Interviewer: The target is the Activator of Hsp90 ATPase homologue 1/2-like C-terminal domain-containing protein from Amycolatopsis.

Target sequence: MPHVLGDAWDFLVGRDGVQIWLGPGTELPREGGVSYETANGTTGKVDRFTPREAVRLTWRPKDWEHDSTVQLTVSAAGQKTVVKFEQDRLADADERAEQRAYWTDVIEHLTAALAER

Starting nanobody, numbered sequentially: QVQLQESGGGLVQAGGSLRLSCAASGSITDLDLAGWYRQAPGKQREFVAISILDYKTYAGSVKGRFTISRDNAKNTVYLQMNSLEPEDTAVYYCNVLSPSRGYWGQGTQVTVSA

Backbone model:
């Protein structure tokens, strides 16, 4: 992302970014142990929130029969920010491939939205 | 199976207008996170417009000329394109982002002649 880390982080954990990667109708909890539910039925709990570094949370979309773990990490690359989504506890290779494609689309939307701020 | 279908493309003279439609079907039940992208021959796909719940965002090159909208009753996303320029020539793709799934249409060609 062509933005300094502080600006990218504030977007990602703020209202506009959270609606893209986590889901609509919720605020991202800023404290471990706090549960969330989005308006479109995704549920989970924040495991760890480290400002300007990372968020780790459980993530279960509506109609899934299992939880997964998602970690959002930011790091500086000069005057740009690298944003990484990692996901664990996926059921099989097909689900892993689908989620990789999904998070690629998420990053594309986040990048576009941030670039036009 | 096609879950997003674009239509409304075509040939238009510079200064003209087109409205693209993107009809969603199957398991796509809401259009809260929808967008339009375009790809000219030999180039990378680029962002055009995104509708994100409360607001809309546009690429700088199309601001003031293009408008994204949606009609949830028809399960359809639109891109109104006004004051078209030859540089707008591309295949236009719609995208919808649902929890755990992203969907892309097959694209519709827009050609703007001088």
């Amino acid at each position: 992302m062509p933005h300094v880390l502080g600006d990218a982080w504030d977007f990602l954990v703020g209202r506009d970014g959270v609606q893209i990667w986590l889901g609509p109708g919720t605020e991202l909890p800023r404290e471990g142990g706090v549960s969330y539910e989005t308006a479109n039925g995704t549920t989970g709990k924040v495991d760890r929130f480290t400002p300007r570094e990372a968020v780790r949370l459980t993530w279960r979309p509506k109609d899934w029969e299992h939880d997964s773990t998602v970690q959002l990490t930011v790091s500086a690359a000069g005057q740009k920010t690298v944003v990484k989504f990692e996901q664990d506890r996926l059921a099989d290779a097909d689900e892993r491939a689908e989620q990789r494609a999904y998070w690629t689309d998420v990053i594309e939307h986040l990048t576009a939205a941030l670039a036009e701020r | 199976q096609v879950q997003l279908q674009e239509s409304g493309g075509g040939l238009v003279q510079a200064g003209g207008s087109l409205r693209l439609s993107c009809a969603a079907s199957g398991s796509i039940t809401d259009l809260d996170l929808a967008g339009w992208y375009r790809q000219a021959p030999g180039k990378q796909r680029e962002f055009v417009a995104i509708s994100i719940l409360d607001y809309k965002t546009y690429a700088g090159s199309v601001k003031g000329r293009f408008t994204i909208s949606r009609d949830n009753a028809k399960n359809t996303v639109y891109l109104q394109m006004n004051s078209l320029e030859p540089e707008d020539t591309a295949v236009y793709y719609c995208n919808v982002l649902s929890p755990s799934r992203g969907y892309w249409g097959q694209g519709t060609q827009v050609t703007v002649s001088a």

Designer: All structures and binding outcomes here are computed, and none has been checked by experiment.

Interviewer: Would you expect L97→V, in the binder's CDR3, to bind less well than the starting design, our template?

Designer: Yes, weaker binding is predicted. Leucine lies against Y102, V106 and H109 on a target helix, while valine reaches only Y102. It is probably too short to cover that surface, so L97 stays.

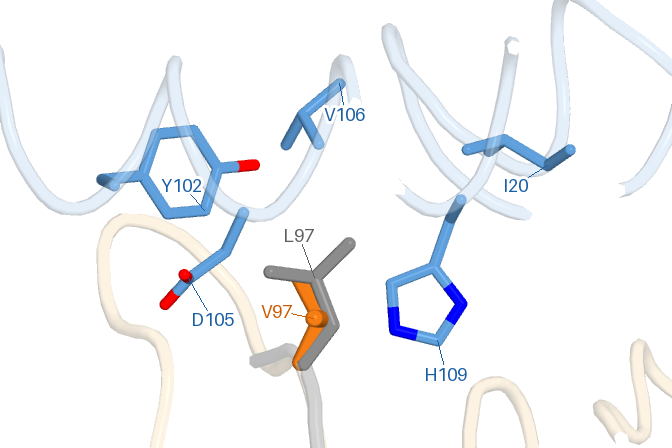
L97→V near target I20, Y102, V106 and H109, with the old side chain gray, the new one orange and target residues blue. These views use one predicted model apiece and draw its polar contacts as dashes; the text counts only contacts that most of the models share.

Interviewer: Is L97→W a gain or a loss?

Designer: Neither, in the prediction. Tryptophan keeps target H109, gives up Y102 and V106, and turns to I20, touching it and hydrogen-bonding to its backbone. Binder Y37 also gains a hydrogen bond to target H109. The exchange seems to balance out, and the template is unchanged.

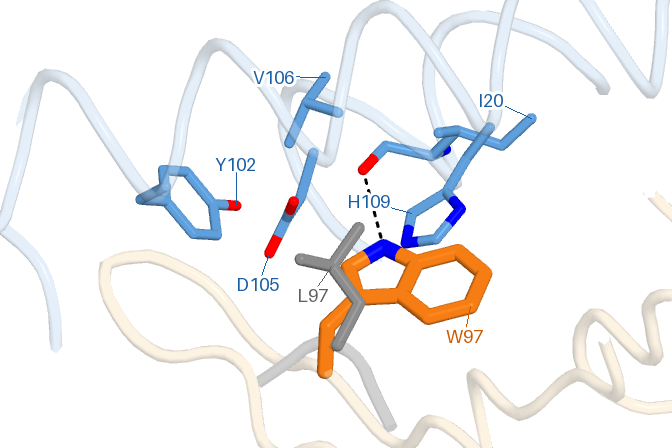
L97→W with target I20, Y102, V106 and H109.

Interviewer: Is complex formation favoured or disfavoured by T57→I in CDR2 together with G102→S in CDR3?

Designer: Favoured, as modelled. Threonine rested on target E116, whereas isoleucine puts a nonpolar side chain against A113, and binder G60 gains a backbone hydrogen bond to E116. Where glycine only grazed the target, serine offers a hydroxyl that bonds to its D105. Either mutation could be responsible, and both enter the template.

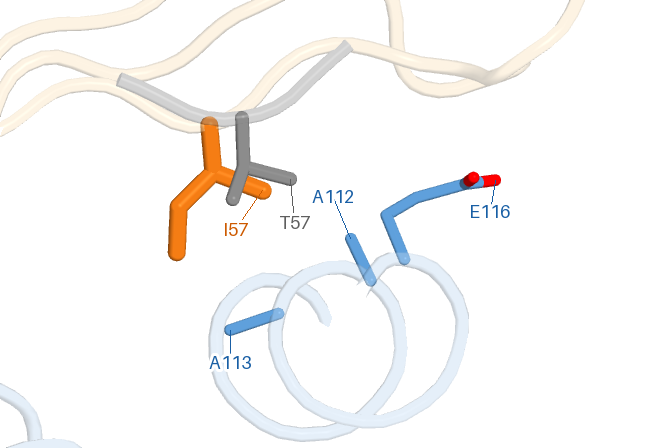
T57→I with target A112, A113 and E116.

Interviewer: With I57→A, would the binder be expected to hold on more firmly?

Designer: No, less firmly, by the prediction. Isoleucine reaches target A113, but alanine has no lasting contact. The position seems to need more than a methyl group to span the gap, so I57 remains.

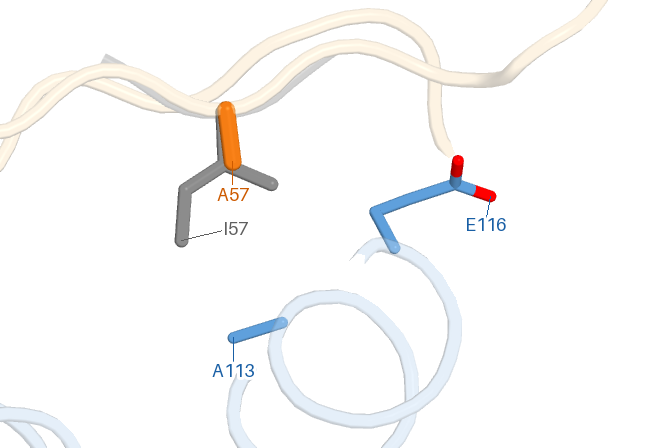
I57→A with target A113 and E116.

Interviewer: Is a mutant with L33→E in CDR1 and Y55→L in CDR2 predicted to hold on as well as before?

Designer: No, its predicted hold is weaker. Glutamate keeps leucine's contact with target I20 and adds a hydrogen bond to H109, but it brings a charge beside a nonpolar side chain. Leucine at 55 still touches target D16, without tyrosine's hydrogen bond. Either cost might outweigh the gain, and neither mutation is kept.

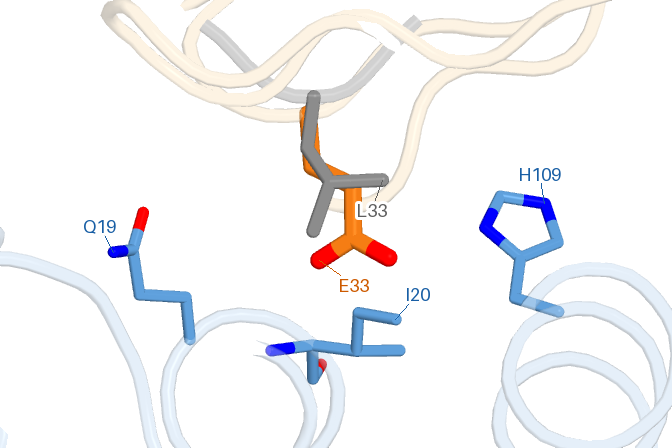
L33→E with target Q19, I20 and H109.

Interviewer: Where does L33→N with S100→W in CDR3 land relative to the template?

Designer: Below it in predicted binding. Asparagine only brushes target I20, where leucine sat snugly. Binder S100 nestles against target W59, P61 and W64, with its backbone bonded to Q99. Tryptophan preserves that arrangement but loses serine's hydrogen bond to W64. The blame can't be divided, and the template stands.

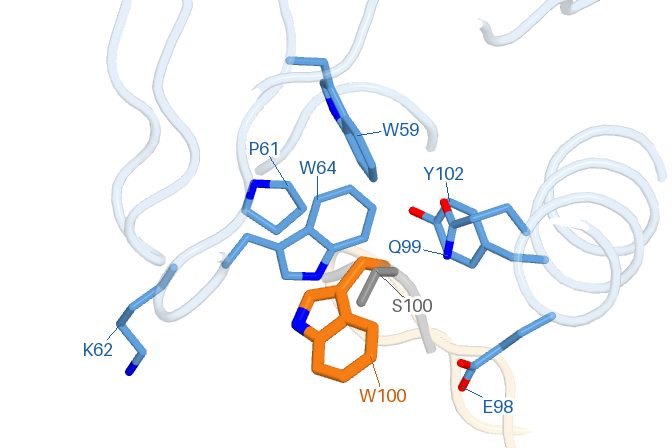
S100→W with target W59, P61, W64 and Q99.

Interviewer: Is weaker binding predicted for L53→G in CDR2 with S100→Y?

Designer: No, comparable binding is expected. Glycine gives up leucine's contact with target P24. Tyrosine stays against target W59, P61 and W64, and trades the hydrogen bond to W64 for one to D63. A large ring evidently can fit here, although a gain and a loss may be cancelling. We keep the template.

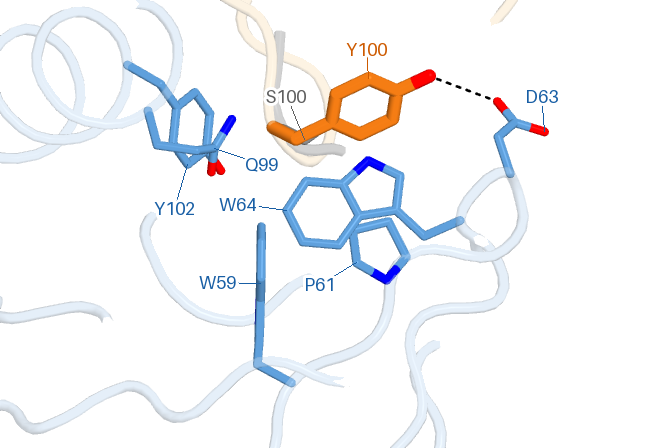
S100→Y with target W59, P61, D63 and W64.

Interviewer: Do L53→S and L97→I amount to a gain or a loss?

Designer: A predicted gain. Serine exchanges the contact with target P24 for a hydrogen bond to Q19. Nearby, binder D54 also bonds to Q19, and binder Y55 to the backbone of target D16. Isoleucine retains target Y102 and V106 and now meets D105 and H109, so its branching may suit that helix. Credit can't be assigned to either alone, and both go into the template.

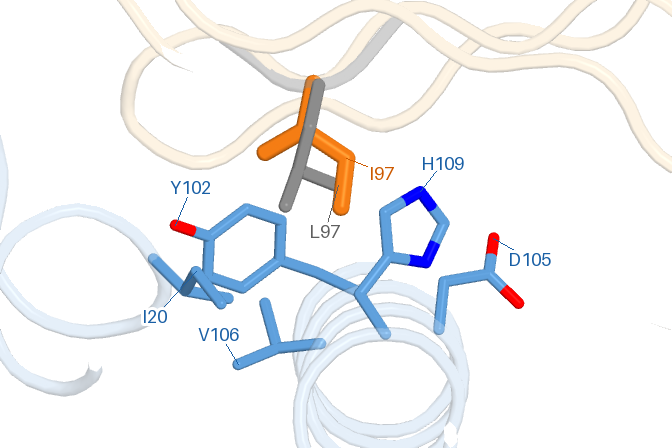
L97→I with target Y102, D105, V106 and H109.

Interviewer: Does I52→V, in CDR2, favour or disfavour the complex?

Designer: It is predicted to favour it. Both side chains touch target Q19 and I20, and the only addition is farther off, where binder S102 meets target Y102. The smaller residue may let the binder settle more easily, but the contacts don't really explain the result. V52 joins the template.

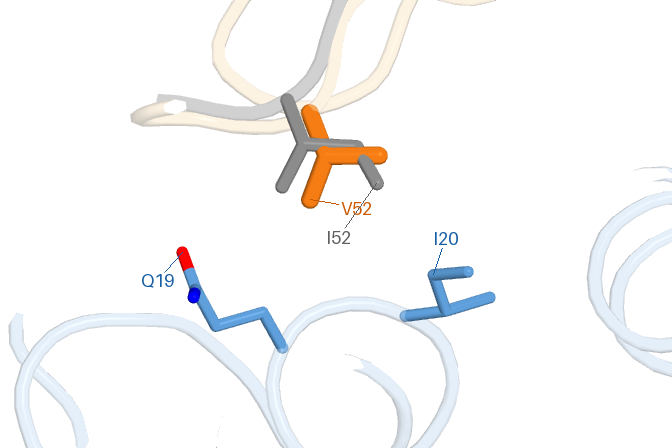
I52→V with target Q19 and I20.

Interviewer: Would S53→G with P99→Q in CDR3 give a firmer predicted hold?

Designer: No, the modelled hold is about as firm as before. Glycine loses the hydrogen bond to target Q19, and glutamine lies against target K62 where proline touched N40. Binder D32 takes over from D30 in bonding to N40. These edge contacts look interchangeable, and the template stays.

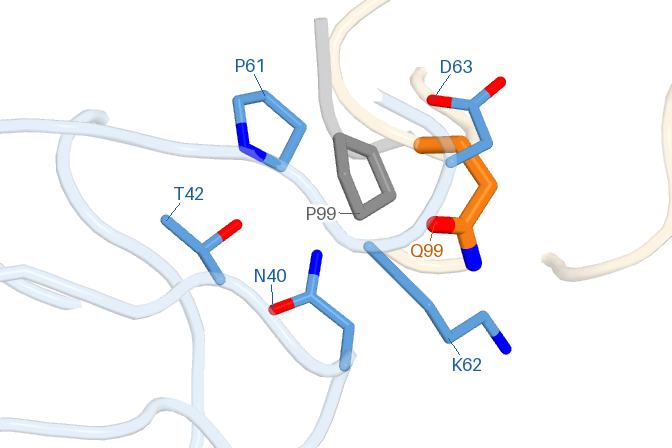
P99→Q with target N40, P61 and K62.

Interviewer: Is the I57→V mutant expected to hold on as well as the template?

Designer: Yes, just as well in the prediction. Both residues touch target A113 and E116, so valine apparently has the reach that alanine lacked. Elsewhere contacts reshuffle, with binder D30 leaving target N40 for a salt bridge to K62. With no net gain, I57 is retained.

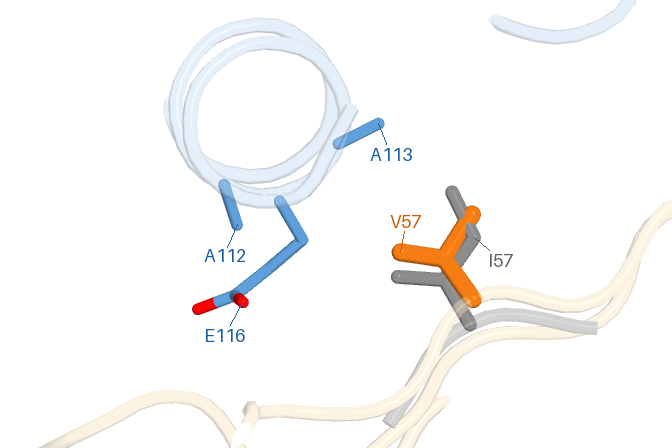
I57→V with target A112, A113 and E116.

Interviewer: Where does I57→V combined with S100→H land?

Designer: On par with the template, as computed. Valine behaves as it did alone. Histidine reproduces serine's contacts with target W59, P61, W64 and Q99, including the hydrogen bond to W64. Since valine alone was neutral, this polar ring seems a fair substitute for serine, but neither mutation is adopted.

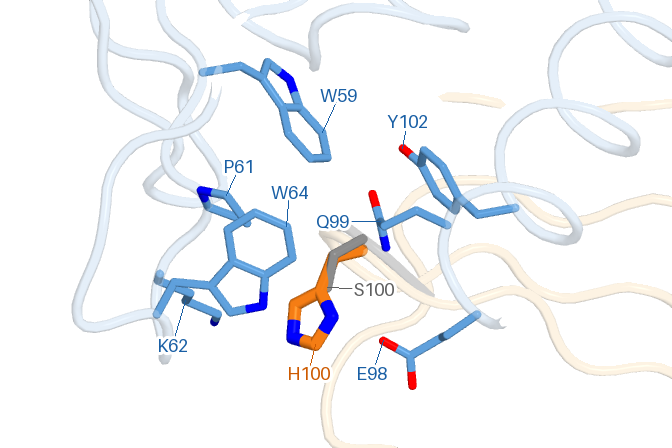
S100→H with target W59, P61, W64 and Q99.

Interviewer: Should we expect I97→F with S100→F to bind less well?

Designer: Yes, weaker binding is predicted. In the current template I97 touches target Y102 and H109, and phenylalanine adds D105 and V106, so broader contact is no guarantee. At 100, phenylalanine keeps the nonpolar contacts, but its ring has no polar group to bond with target W64. That may be the cost, though the mutations aren't separated. Both are dropped.

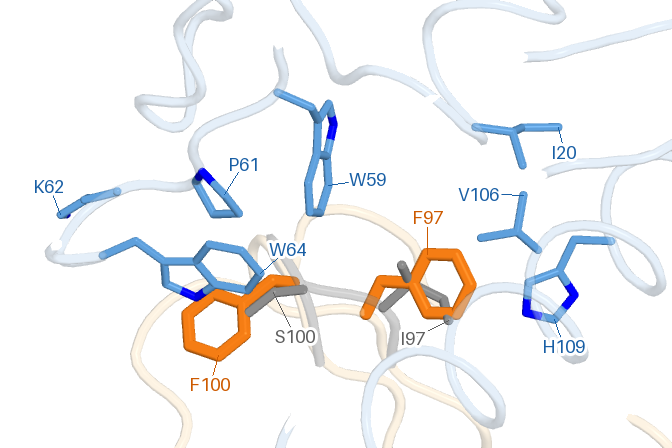
I97→F and S100→F with target W59, P61, W64, V106 and H109.

Interviewer: Is S98→D with S100→L, both in CDR3, a gain or a loss?

Designer: A large predicted loss. Leucine still touches target W64, but the hydrogen bond to it disappears, along with the contacts to W59 and P61 and the backbone bond to Q99. Aspartate, like the serine before it, just skims target Y102. The loop seems to lose its anchor, though the new charge could contribute. The template is unchanged.

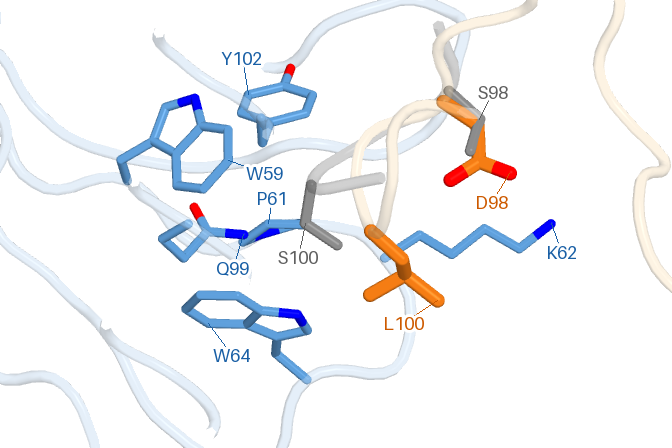
S98→D and S100→L with target W59, P61, W64, Q99 and Y102.

Interviewer: Is the complex favoured by V52→I together with Y55→W?

Designer: It is disfavoured in the model. Isoleucine touches target Q19 and I20 as valine does, but reverses an earlier gain. Tryptophan stays against target D16 without tyrosine's hydrogen bond to its backbone. Binder S53 also loses its bond to target Q19, and binder D54 its salt bridge to target R15. The added bulk may unsettle CDR2, so V52 and Y55 stay.

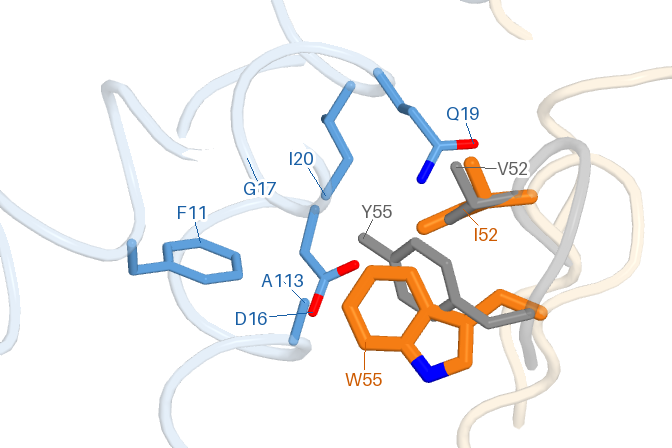
V52→I and Y55→W with target D16, Q19 and I20.

Interviewer: Would you expect D30→S in CDR1, with I57→V and P99→G, to make the binder hold more firmly?

Designer: Yes, a firmer hold is predicted. Serine drops aspartate's hydrogen bond to target N40, which binder D32 picks up. Valine keeps target A113 and E116, and glycine only grazes N40, where proline rested. Valine alone was neutral, which points toward the other mutations or the combination. Glycine might relax CDR3, but the contacts offer no clear reason. All three enter the template.

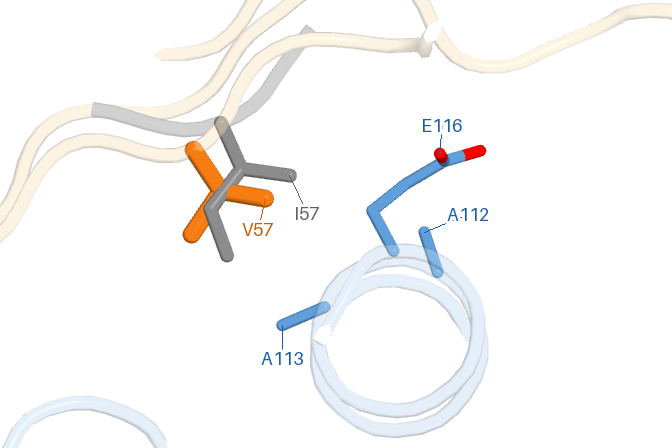
I57→V with target A112, A113 and E116.

Interviewer: Is S53→N with N95→E in CDR3 expected to hold on as well as before?

Designer: No, its predicted hold is far weaker. Asparagine at 53 makes a hydrogen bond to target Q19, which serine now only brushes. Glutamate at 95 still bonds to target H109, but loses asparagine's close fit and puts a negative charge near target D105. Binder W104 also loses its snug contact with D105. Repulsion is the likely cause, though it isn't isolated, and the template stands.

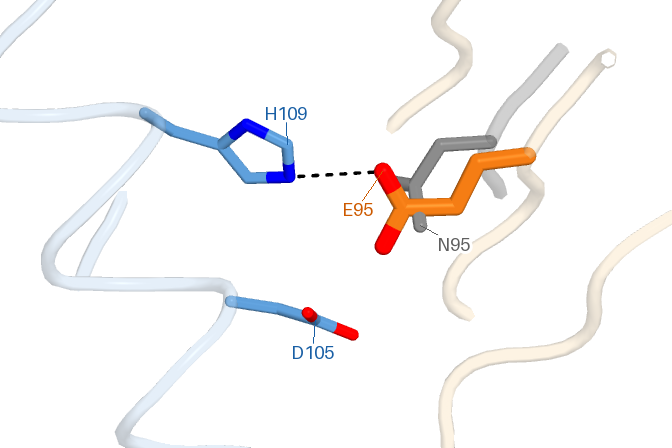
N95→E with target D105 and H109.

Interviewer: Where does a mutant carrying L33→M, N95→Y and S102→V land?

Designer: Far below the template in predicted binding. Methionine keeps target I20 but loses H109. Tyrosine still touches H109, but its hydrogen bond goes to target D105 instead. Valine has no hydroxyl to make serine's bond to D105. In the binder's framework, R45 loses its salt bridge to target E108, and F47 its contact with E116. The fit along the helix seems disturbed, with no single culprit identifiable, and none of these is kept.

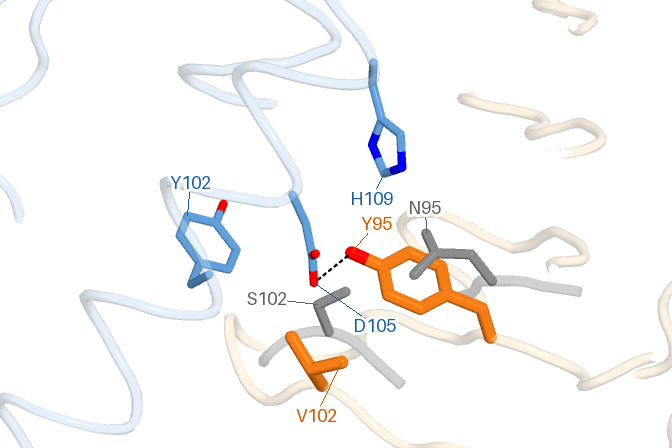
N95→Y and S102→V with target Y102, D105 and H109.

Interviewer: Which design is best overall?

Designer: The template carrying D30→S, I52→V, L53→S, T57→V, L97→I, P99→G and G102→S. It is predicted to bind far better than the start, with a confidently modelled interface.

Its sequence is: QVQLQESGGGLVQAGGSLRLSCAASGSITSLDLAGWYRQAPGKQREFVAISVSDYKVYAGSVKGRFTISRDNAKNTVYLQMNSLEPEDTAVYYCNVISGSRSYWGQGTQVTVSA

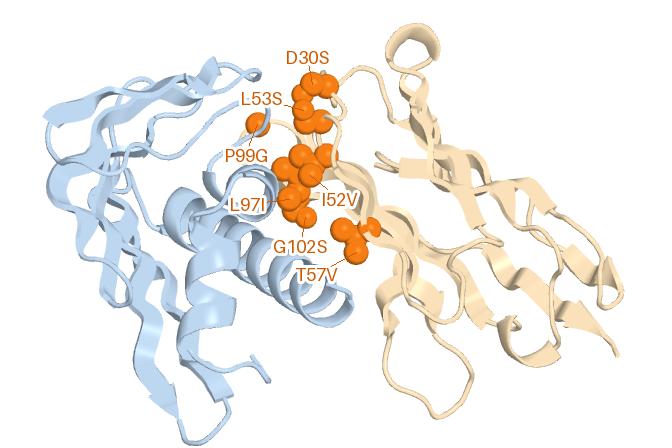
The final complex, with the target pale blue, the binder pale orange and side chains that differ from the start as orange spheres.

Interviewer: What does this target want from a binder?

Designer: The predictions favour small, neutral, polar side chains facing the target helix that carries D105 and H109. Binder N95 bonds to H109 and binder S102 to D105, supported by the binder's Y37 and W104. Along the same helix, binder R45 pairs with target E108, and binder F47 covers target A112 and E116. Other salt bridges join binder D54 to target R15 and binder R101 to target E98, though those positions weren't varied.

Modest aliphatic residues are favoured in between: leucine at binder 33 against target I20, valine at 52 beside target Q19, valine or isoleucine at 57 over target A113, and isoleucine at 97 against target Y102. Binder 100, beside target W59, P61 and W64, does best with a side chain that makes a hydrogen bond there, as serine, histidine and tyrosine do. Tyrosine is favoured at binder 55, next to target D16, while 30, 53 and 99 appear more forgiving.

The predictions argue against trimming binder 57 to alanine or 97 to valine. More tentatively, because these came in combinations, they discourage an acid or a bulky ring at 95, replacing L33, and a purely nonpolar side chain at 100 or 102.